# Fitting a nanobody to a methyltransferase

How do you grip a surface that is part oily and part polar? This site, on a SAM-dependent methyltransferase from Dialister, sets hydrophobic side chains beside arginines, a strand and a polar loop. A binder must cover the oily parts while replacing the hydrogen bonds that polar groups make with water. Every structure and binding effect here is a computational prediction, not a measurement.

The target: MNTGVTTIRNYSRPVRDEARERASALALPYVPREGTLEDMAAMNHMEGFLIYGKKQPSFWTGGEEYRFHLGTAVLRTAQMERGNSDRLCRLLPPERPLSVLDATFGQGGDSTVMSWFLGKEGNVTSLEKSTVLYEIGRVGLSSFDGGNERITKALRHIHLLHEDFRTFLQKAAPKSFDVIYFDTMFRAPVKRDVNRMEGFRRAASYDLLDEEILTLALHIARKRIIVKERPFSLLFQNSLFSSIYSHQGQSTAYGVIDV

The starting nanobody: QVQLVESGGRLVQTGGSLRLSCAASGDTDRILGVGWFRQAPGKEREFVAAILFSNGVTYYADSVAGRFTISRDNAKNTVALQMNSLKPEDTAIYYCAAKVRISGDLVKFYWGQGTQVTVSS

Modelled complex:
């Protein structure tokens, strides 16, 4: 996606300097803010902009805007505080300390919930290939106010890397993580997803989760691989999966490979 | 403990229609949904359509959306795939699969043996 870096209107010099510095660090072109984002996109042949000037950066594309938010993590953590289990966290092995690789950071919701659940007894390392999602996540994890101390600490405890999970897994040491998590639901979206998160979907970078990746993950994980997918995903036909978890009426399922 | 049998596959001409049926037997009360899949010669199996039993929600692959309709016949524990406007690229062995609840949210998938659909030019 051809993405530029710019600022809000009426930006201060520190905001401009930050945007230029981040553009350089991300290897993205800096475009001074002049007029509407639509005009700037057309004039510079760009599909979207990473925008600085507020406490959190945002991504604009096609009239849609994405910024860091907790999504369902607030509800999921509140449910666990009430004594209910979380669909993902219940699949994590009980041993502590636990190291988790979230290969698909995305919006950071699952990383946040796992970090919250594990507390100081866990290490969550997260990967994000998309430059835009990485940058928004980087600032969100370091400075976003989670609304309470435990969620805020969970955000600060996540180690986010700007990495492609295929490349990372090819280089990772054997048995270096207890758990590897993949959320690949967005690689083949279906029609049911109307009127949702278009800015996020445009920012996302999708890779295939194939048998080669599962084989690499088997060498890297000590205990478990967890894959979030659609309930009828053909990936779950792979005999490596020991169990599949899906509720009635839910659009998601979790496949588990015990290492 | 669920057995699935597909039927209705045959030779049809381009532009024709065909209705496949998937009949379930055994522990059918535990079936949460049924999906149709297909596999053309030399290709990997691919998703076609699915229906969830709890709410009737249906899903379709982009390649068949608007041409195929999945439906459930509650009286016979069968799921049908109505295939209209057939194209040569729809030629494949068509399989049904049932998602079956084992305990809690743990599920298992059971597969039929397939039925051949051939679409001639």

Numbering is sequential along each chain, with no antibody scheme. Each trial mutates the parent sequence, meaning the best design so far.

## Trial 1: A50H and L52N

We begin in CDR2, where A50 rests on the target's F232 and L52 grazes its F232, G249 and Q250. With A50H and L52N, the nanobody is predicted to bind far more weakly. No reliable pose emerges. Histidine may be too bulky here, but this trial cannot separate the mutations.

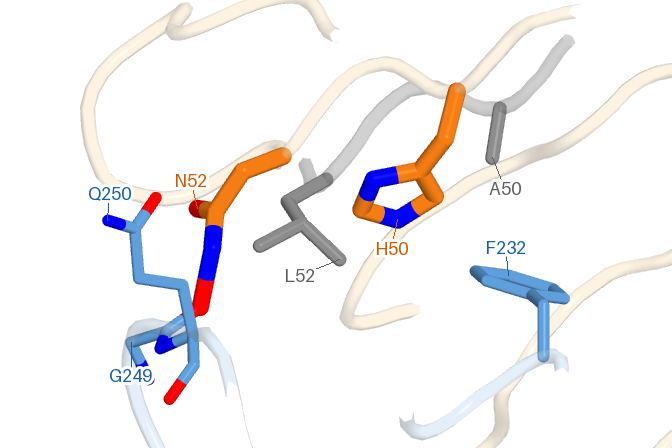
A50H and L52N near F232, G249 and Q250, with old side chains gray, new ones orange and target residues blue. In every panel, a dashed line is a polar contact in that particular model; the text counts only contacts that most of the models share.

## Trial 2: L106P

In CDR3, L106 lies against the target's S243 and Y245. L106P scores far below the parent sequence, with no convincing placement. Its neighbours, D105 and V107, hydrogen-bond to the target backbone to backbone, and proline's ring probably distorts that pairing.

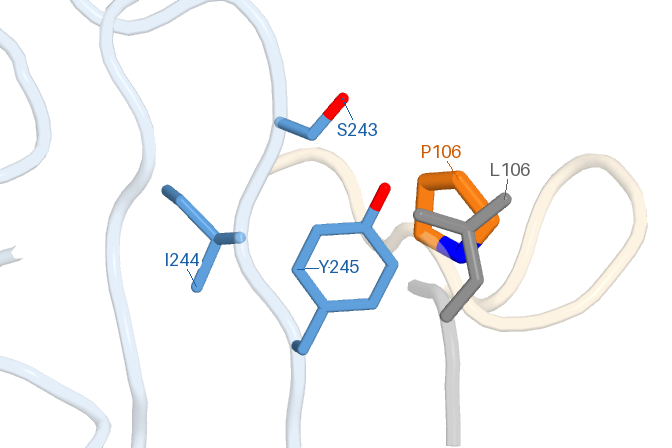
L106P beside target residues S243, I244 and Y245.

## Trial 3: L32K

Now to CDR1, where L32 leans on the target's Q248. L32K is predicted to bind more tightly and becomes the parent sequence. Lysine only brushes Q248, while the nanobody's D105 gains contact with target S246. Perhaps this exposed spot suits a polar side chain.

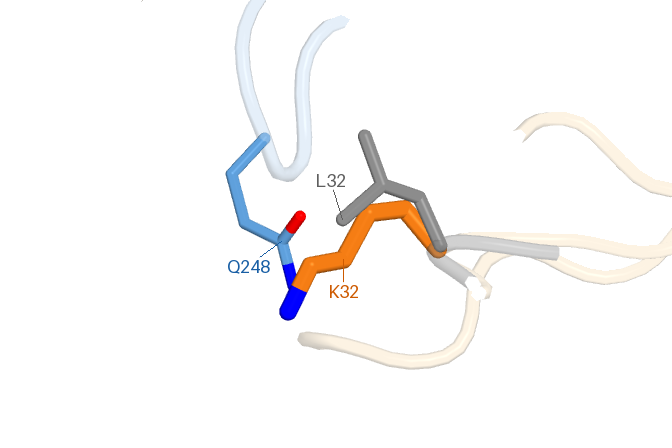
L32K next to target Q248.

## Trial 4: K32Y and A50D

K32Y replaces the lysine brushing target Q248, and A50D the alanine on target F232. The pair outperforms the parent sequence in silico, so both carry forward.

Y32 meets the target's H247 and Q248. D50 keeps F232 and forms a salt bridge with target R230. The nanobody's K99 gains target P231, while D105 loses its added S246 contact. Either mutation could be responsible for the improvement.

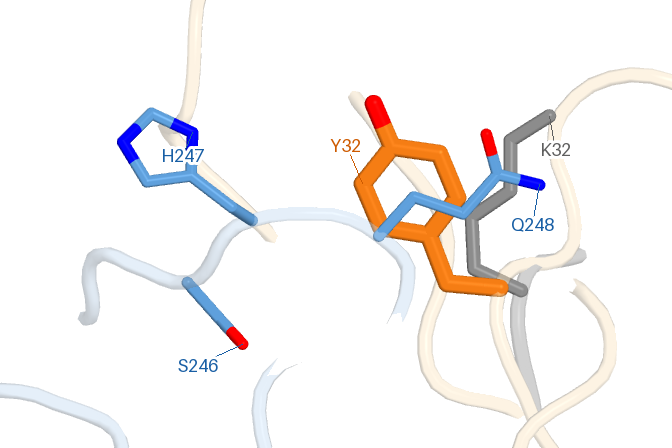
K32Y with target residues S246, H247 and Q248.

## Trial 5: D50E

D50 touches the target's F232 and pairs with its R230. D50E keeps the charge and adds a methylene. By the model, it is much less likely to bind, and it finds no dependable pose. Charge alone seems insufficient, and the longer chain may not fit.

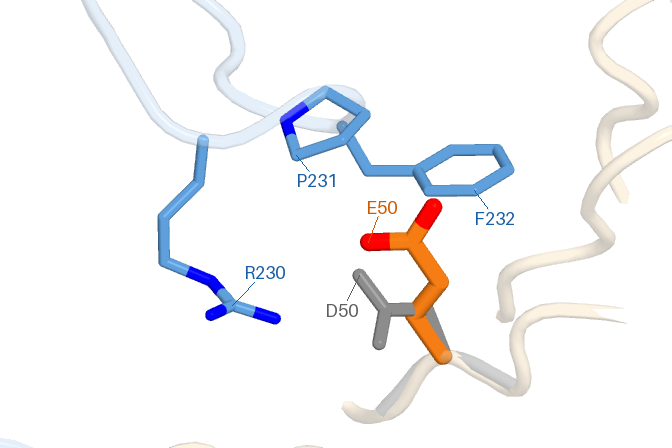
D50E overlaid on the parent's pose, near target R230, P231 and F232.

## Trial 6: Y32N

Y32 covers the target's H247 and Q248. Y32N scores above the parent sequence and takes its place. Asparagine touches only Q248, so the ring's extra contact appears dispensable. A compact amide may suit this polar loop, though the contacts do not explain the gain.

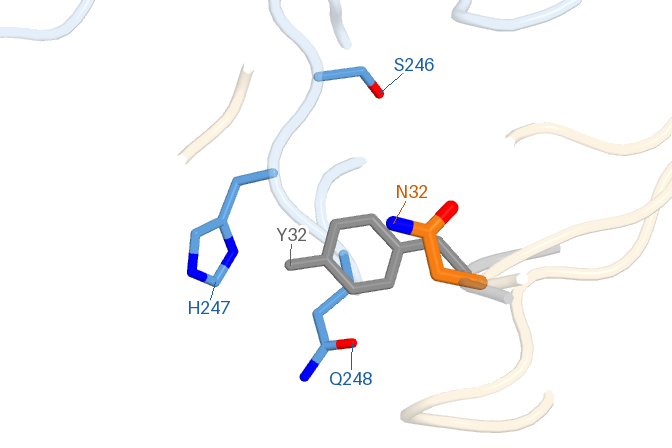
Y32N alongside target S246, H247 and Q248.

## Trial 7: V34M and K99N

V34 in CDR1 skims the target's F232. K99 in CDR3 contacts its P231, F232 and S246, hydrogen-bonding to the serine. Together, V34M and K99N are predicted to bind worse.

M34 still only skims F232, and N99 retains F232 alone. Elsewhere, contacts rearrange, with the nanobody's F109 trading target I244 for Q237. Losing lysine's reach is a plausible cause, but methionine may contribute.

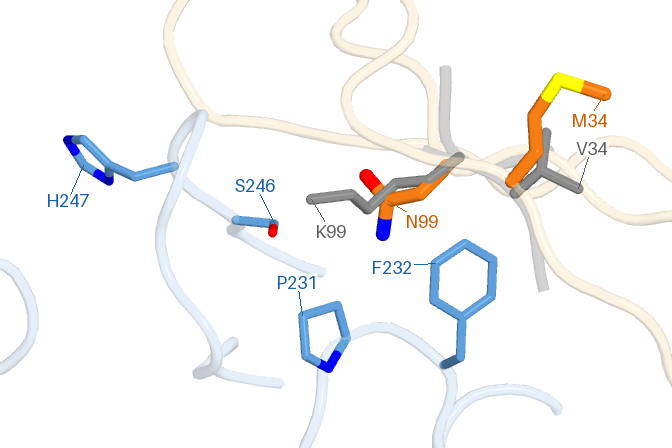
K99N and V34M near target P231, F232, S246 and H247.

## Trial 8: G33A and D105E

G33 in CDR1 lightly touches target F232. D105 forms a salt bridge with target R90, lies against Y245 and H247, and bonds to the backbone of S246. G33A with D105E underperforms badly in silico.

Yet E105 keeps all those interactions, and A33 presses closer to F232. The nanobody's F47 loses F232, and its N55 loses a hydrogen bond to the backbone of target G249. The added bulk of either mutation may disturb the fit.

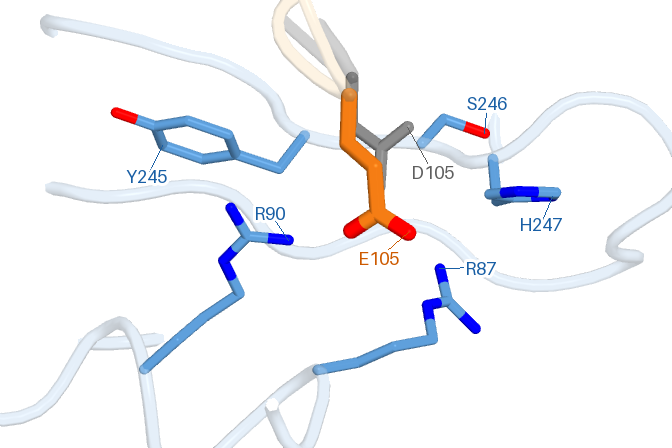
D105E among target residues R87, R90, Y245, S246 and H247.

## Trial 9: D50I

In the current parent sequence, D50 still touches target F232 but no longer shows the R230 salt bridge. D50I is predicted to bind much more weakly.

Isoleucine reaches F232, but the pose shifts, and the nanobody's F47, N55 and Y59 lose their respective contacts with target F232, G249 and R230. Since alanine and aspartate are accommodated, I suspect that this position has little room for a bulky, branched chain.

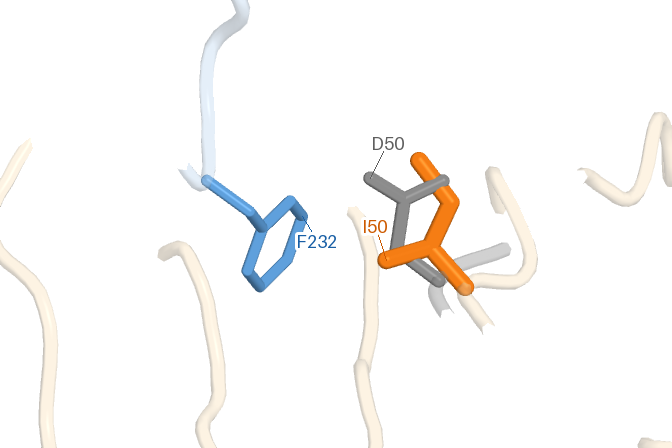
D50I against target F232.

## Trial 10: L52N

L52 sits loosely beside the target's F232, G249, Q250 and S251. L52N on its own scores about level with the parent sequence, which we keep. Asparagine grazes just G249 and Q250, and the nanobody's N55 loses its G249 bond at no evident cost. This points to A50H as the trouble in trial 1, although the background differs.

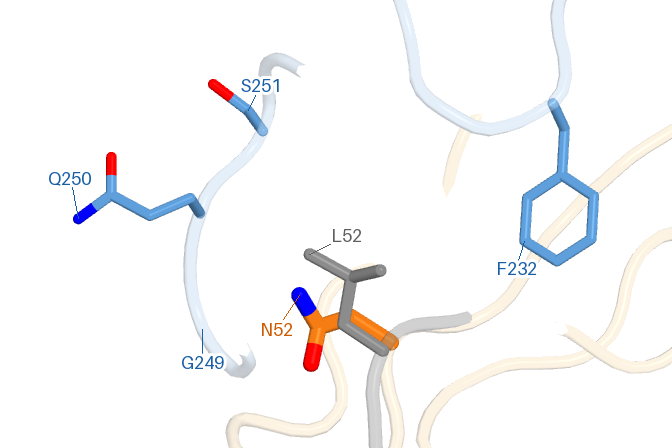
L52N near target F232, G249, Q250 and S251.

## Trial 11: F109S

F109 in CDR3 nestles against the target's P231, F232 and I244. With F109S, predicted binding is weaker. Serine makes no lasting contact, and the nanobody's K99 lets go of target P231 and S246, although N32 gains a hydrogen bond to the S246 backbone. The ring probably both covers this hydrophobic patch and helps position K99.

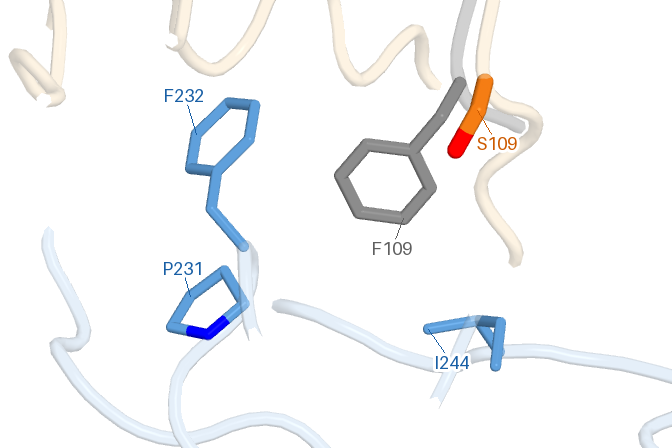
F109S facing target P231, F232 and I244.

## Trial 12: S54L

S54 in CDR2 touches target Q248 and hydrogen-bonds to the backbone of G249. S54L leaves predicted binding essentially unchanged and is not carried forward. Leucine keeps Q248 but loses the bond, which may be worth little if water can replace it.

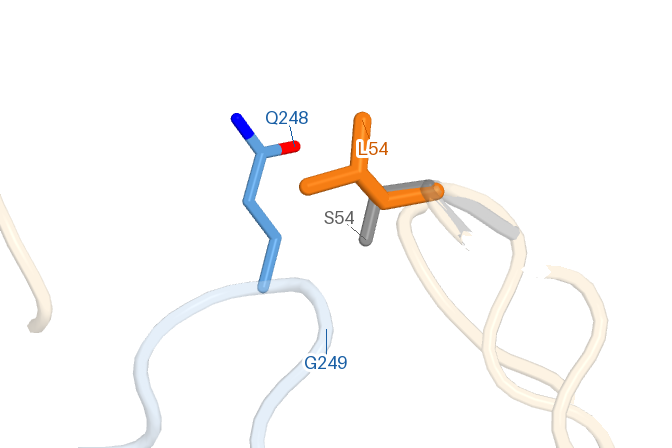
S54L beside target Q248 and G249.

## Trial 13: G35P and V107R

G35 in CDR1 grazes target F232. V107 in CDR3 contacts target I244 and S246 and pairs with the I244 backbone. G35P plus V107R scores well below the parent sequence, and the model cannot settle on a pose. Proline could strain the nanobody's backbone, or arginine could crowd a charge against I244. We cannot tell which.

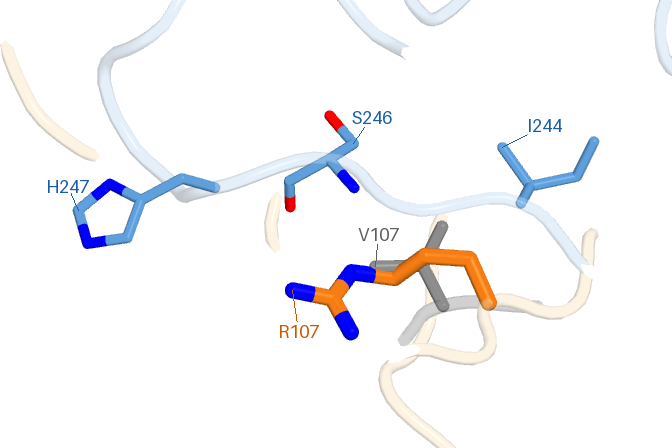
V107R overlaid on the parent's pose, near target I244, S246 and H247.

## Trial 14: F109L

Back to F109, on the target's P231, F232 and I244. F109L is predicted to bind far worse. Leucine holds only F232, while the nanobody's D62 picks up target P189. Hydrophobicity alone seems inadequate, and the broad ring probably matters. The contacts do not explain why leucine fares worse than serine.

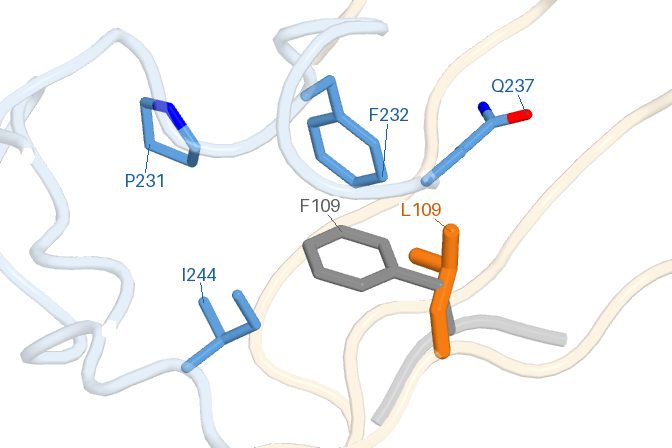
F109L with target P231, F232, Q237 and I244.

## Trial 15: S54Y

S54 contacts target Q248 and bonds to the backbone of G249. S54Y performs about the same in silico, so the parent sequence stays. Tyrosine lies against both residues without the bond. The nanobody's L52 settles against target S251, and N55 loses its own G249 bond. This position seems to have room to spare.

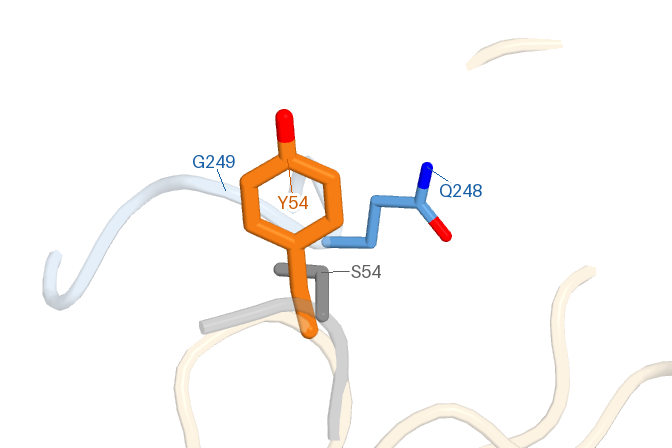
S54Y alongside target Q248 and G249.

## What this target wants

The best design comes from trial 6 and differs from the start by L32N and A50D. It is predicted to bind far better than the starting nanobody, with a confidently modelled interface.

Its sequence: QVQLVESGGRLVQTGGSLRLSCAASGDTDRINGVGWFRQAPGKEREFVADILFSNGVTYYADSVAGRFTISRDNAKNTVALQMNSLKPEDTAIYYCAAKVRISGDLVKFYWGQGTQVTVSS

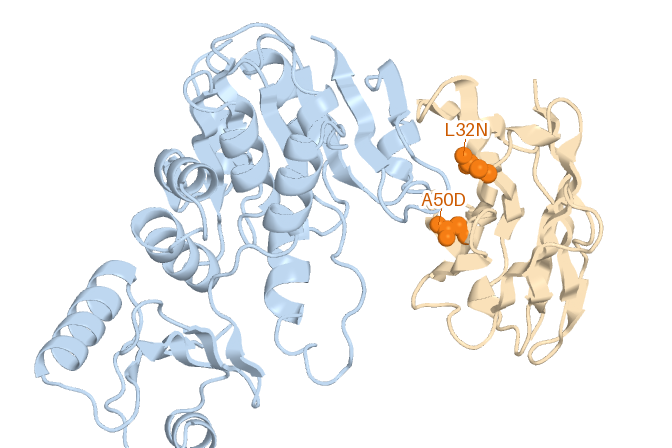
The final complex, with the target pale blue, the nanobody pale orange and the side chains changed from the start as orange spheres.

The predictions favor a hydrophobic core around the target's F232 and L234, supplied by the nanobody's F37, R45, F47, F109 and W111. Of these, only F109 is tested, and it needs its ring.

They also favor leaving CDR3 paired with the target backbone at I244 and S246. The nanobody's D105 offers an acid to target R90, L106 and V107 provide nonpolar packing, and K99 reaches target S246. Avoid proline at 106. The cases for keeping K99, D105, V107 and the glycines at 33 and 35 rest on paired mutations and are less certain.

At nanobody position 50, the model favors a short side chain such as aspartate, and disfavors glutamate, isoleucine and probably histidine. At 32, it prefers a small polar asparagine beside target Q248. Positions 52 and 54 tolerate the substitutions tried, with no predicted gain.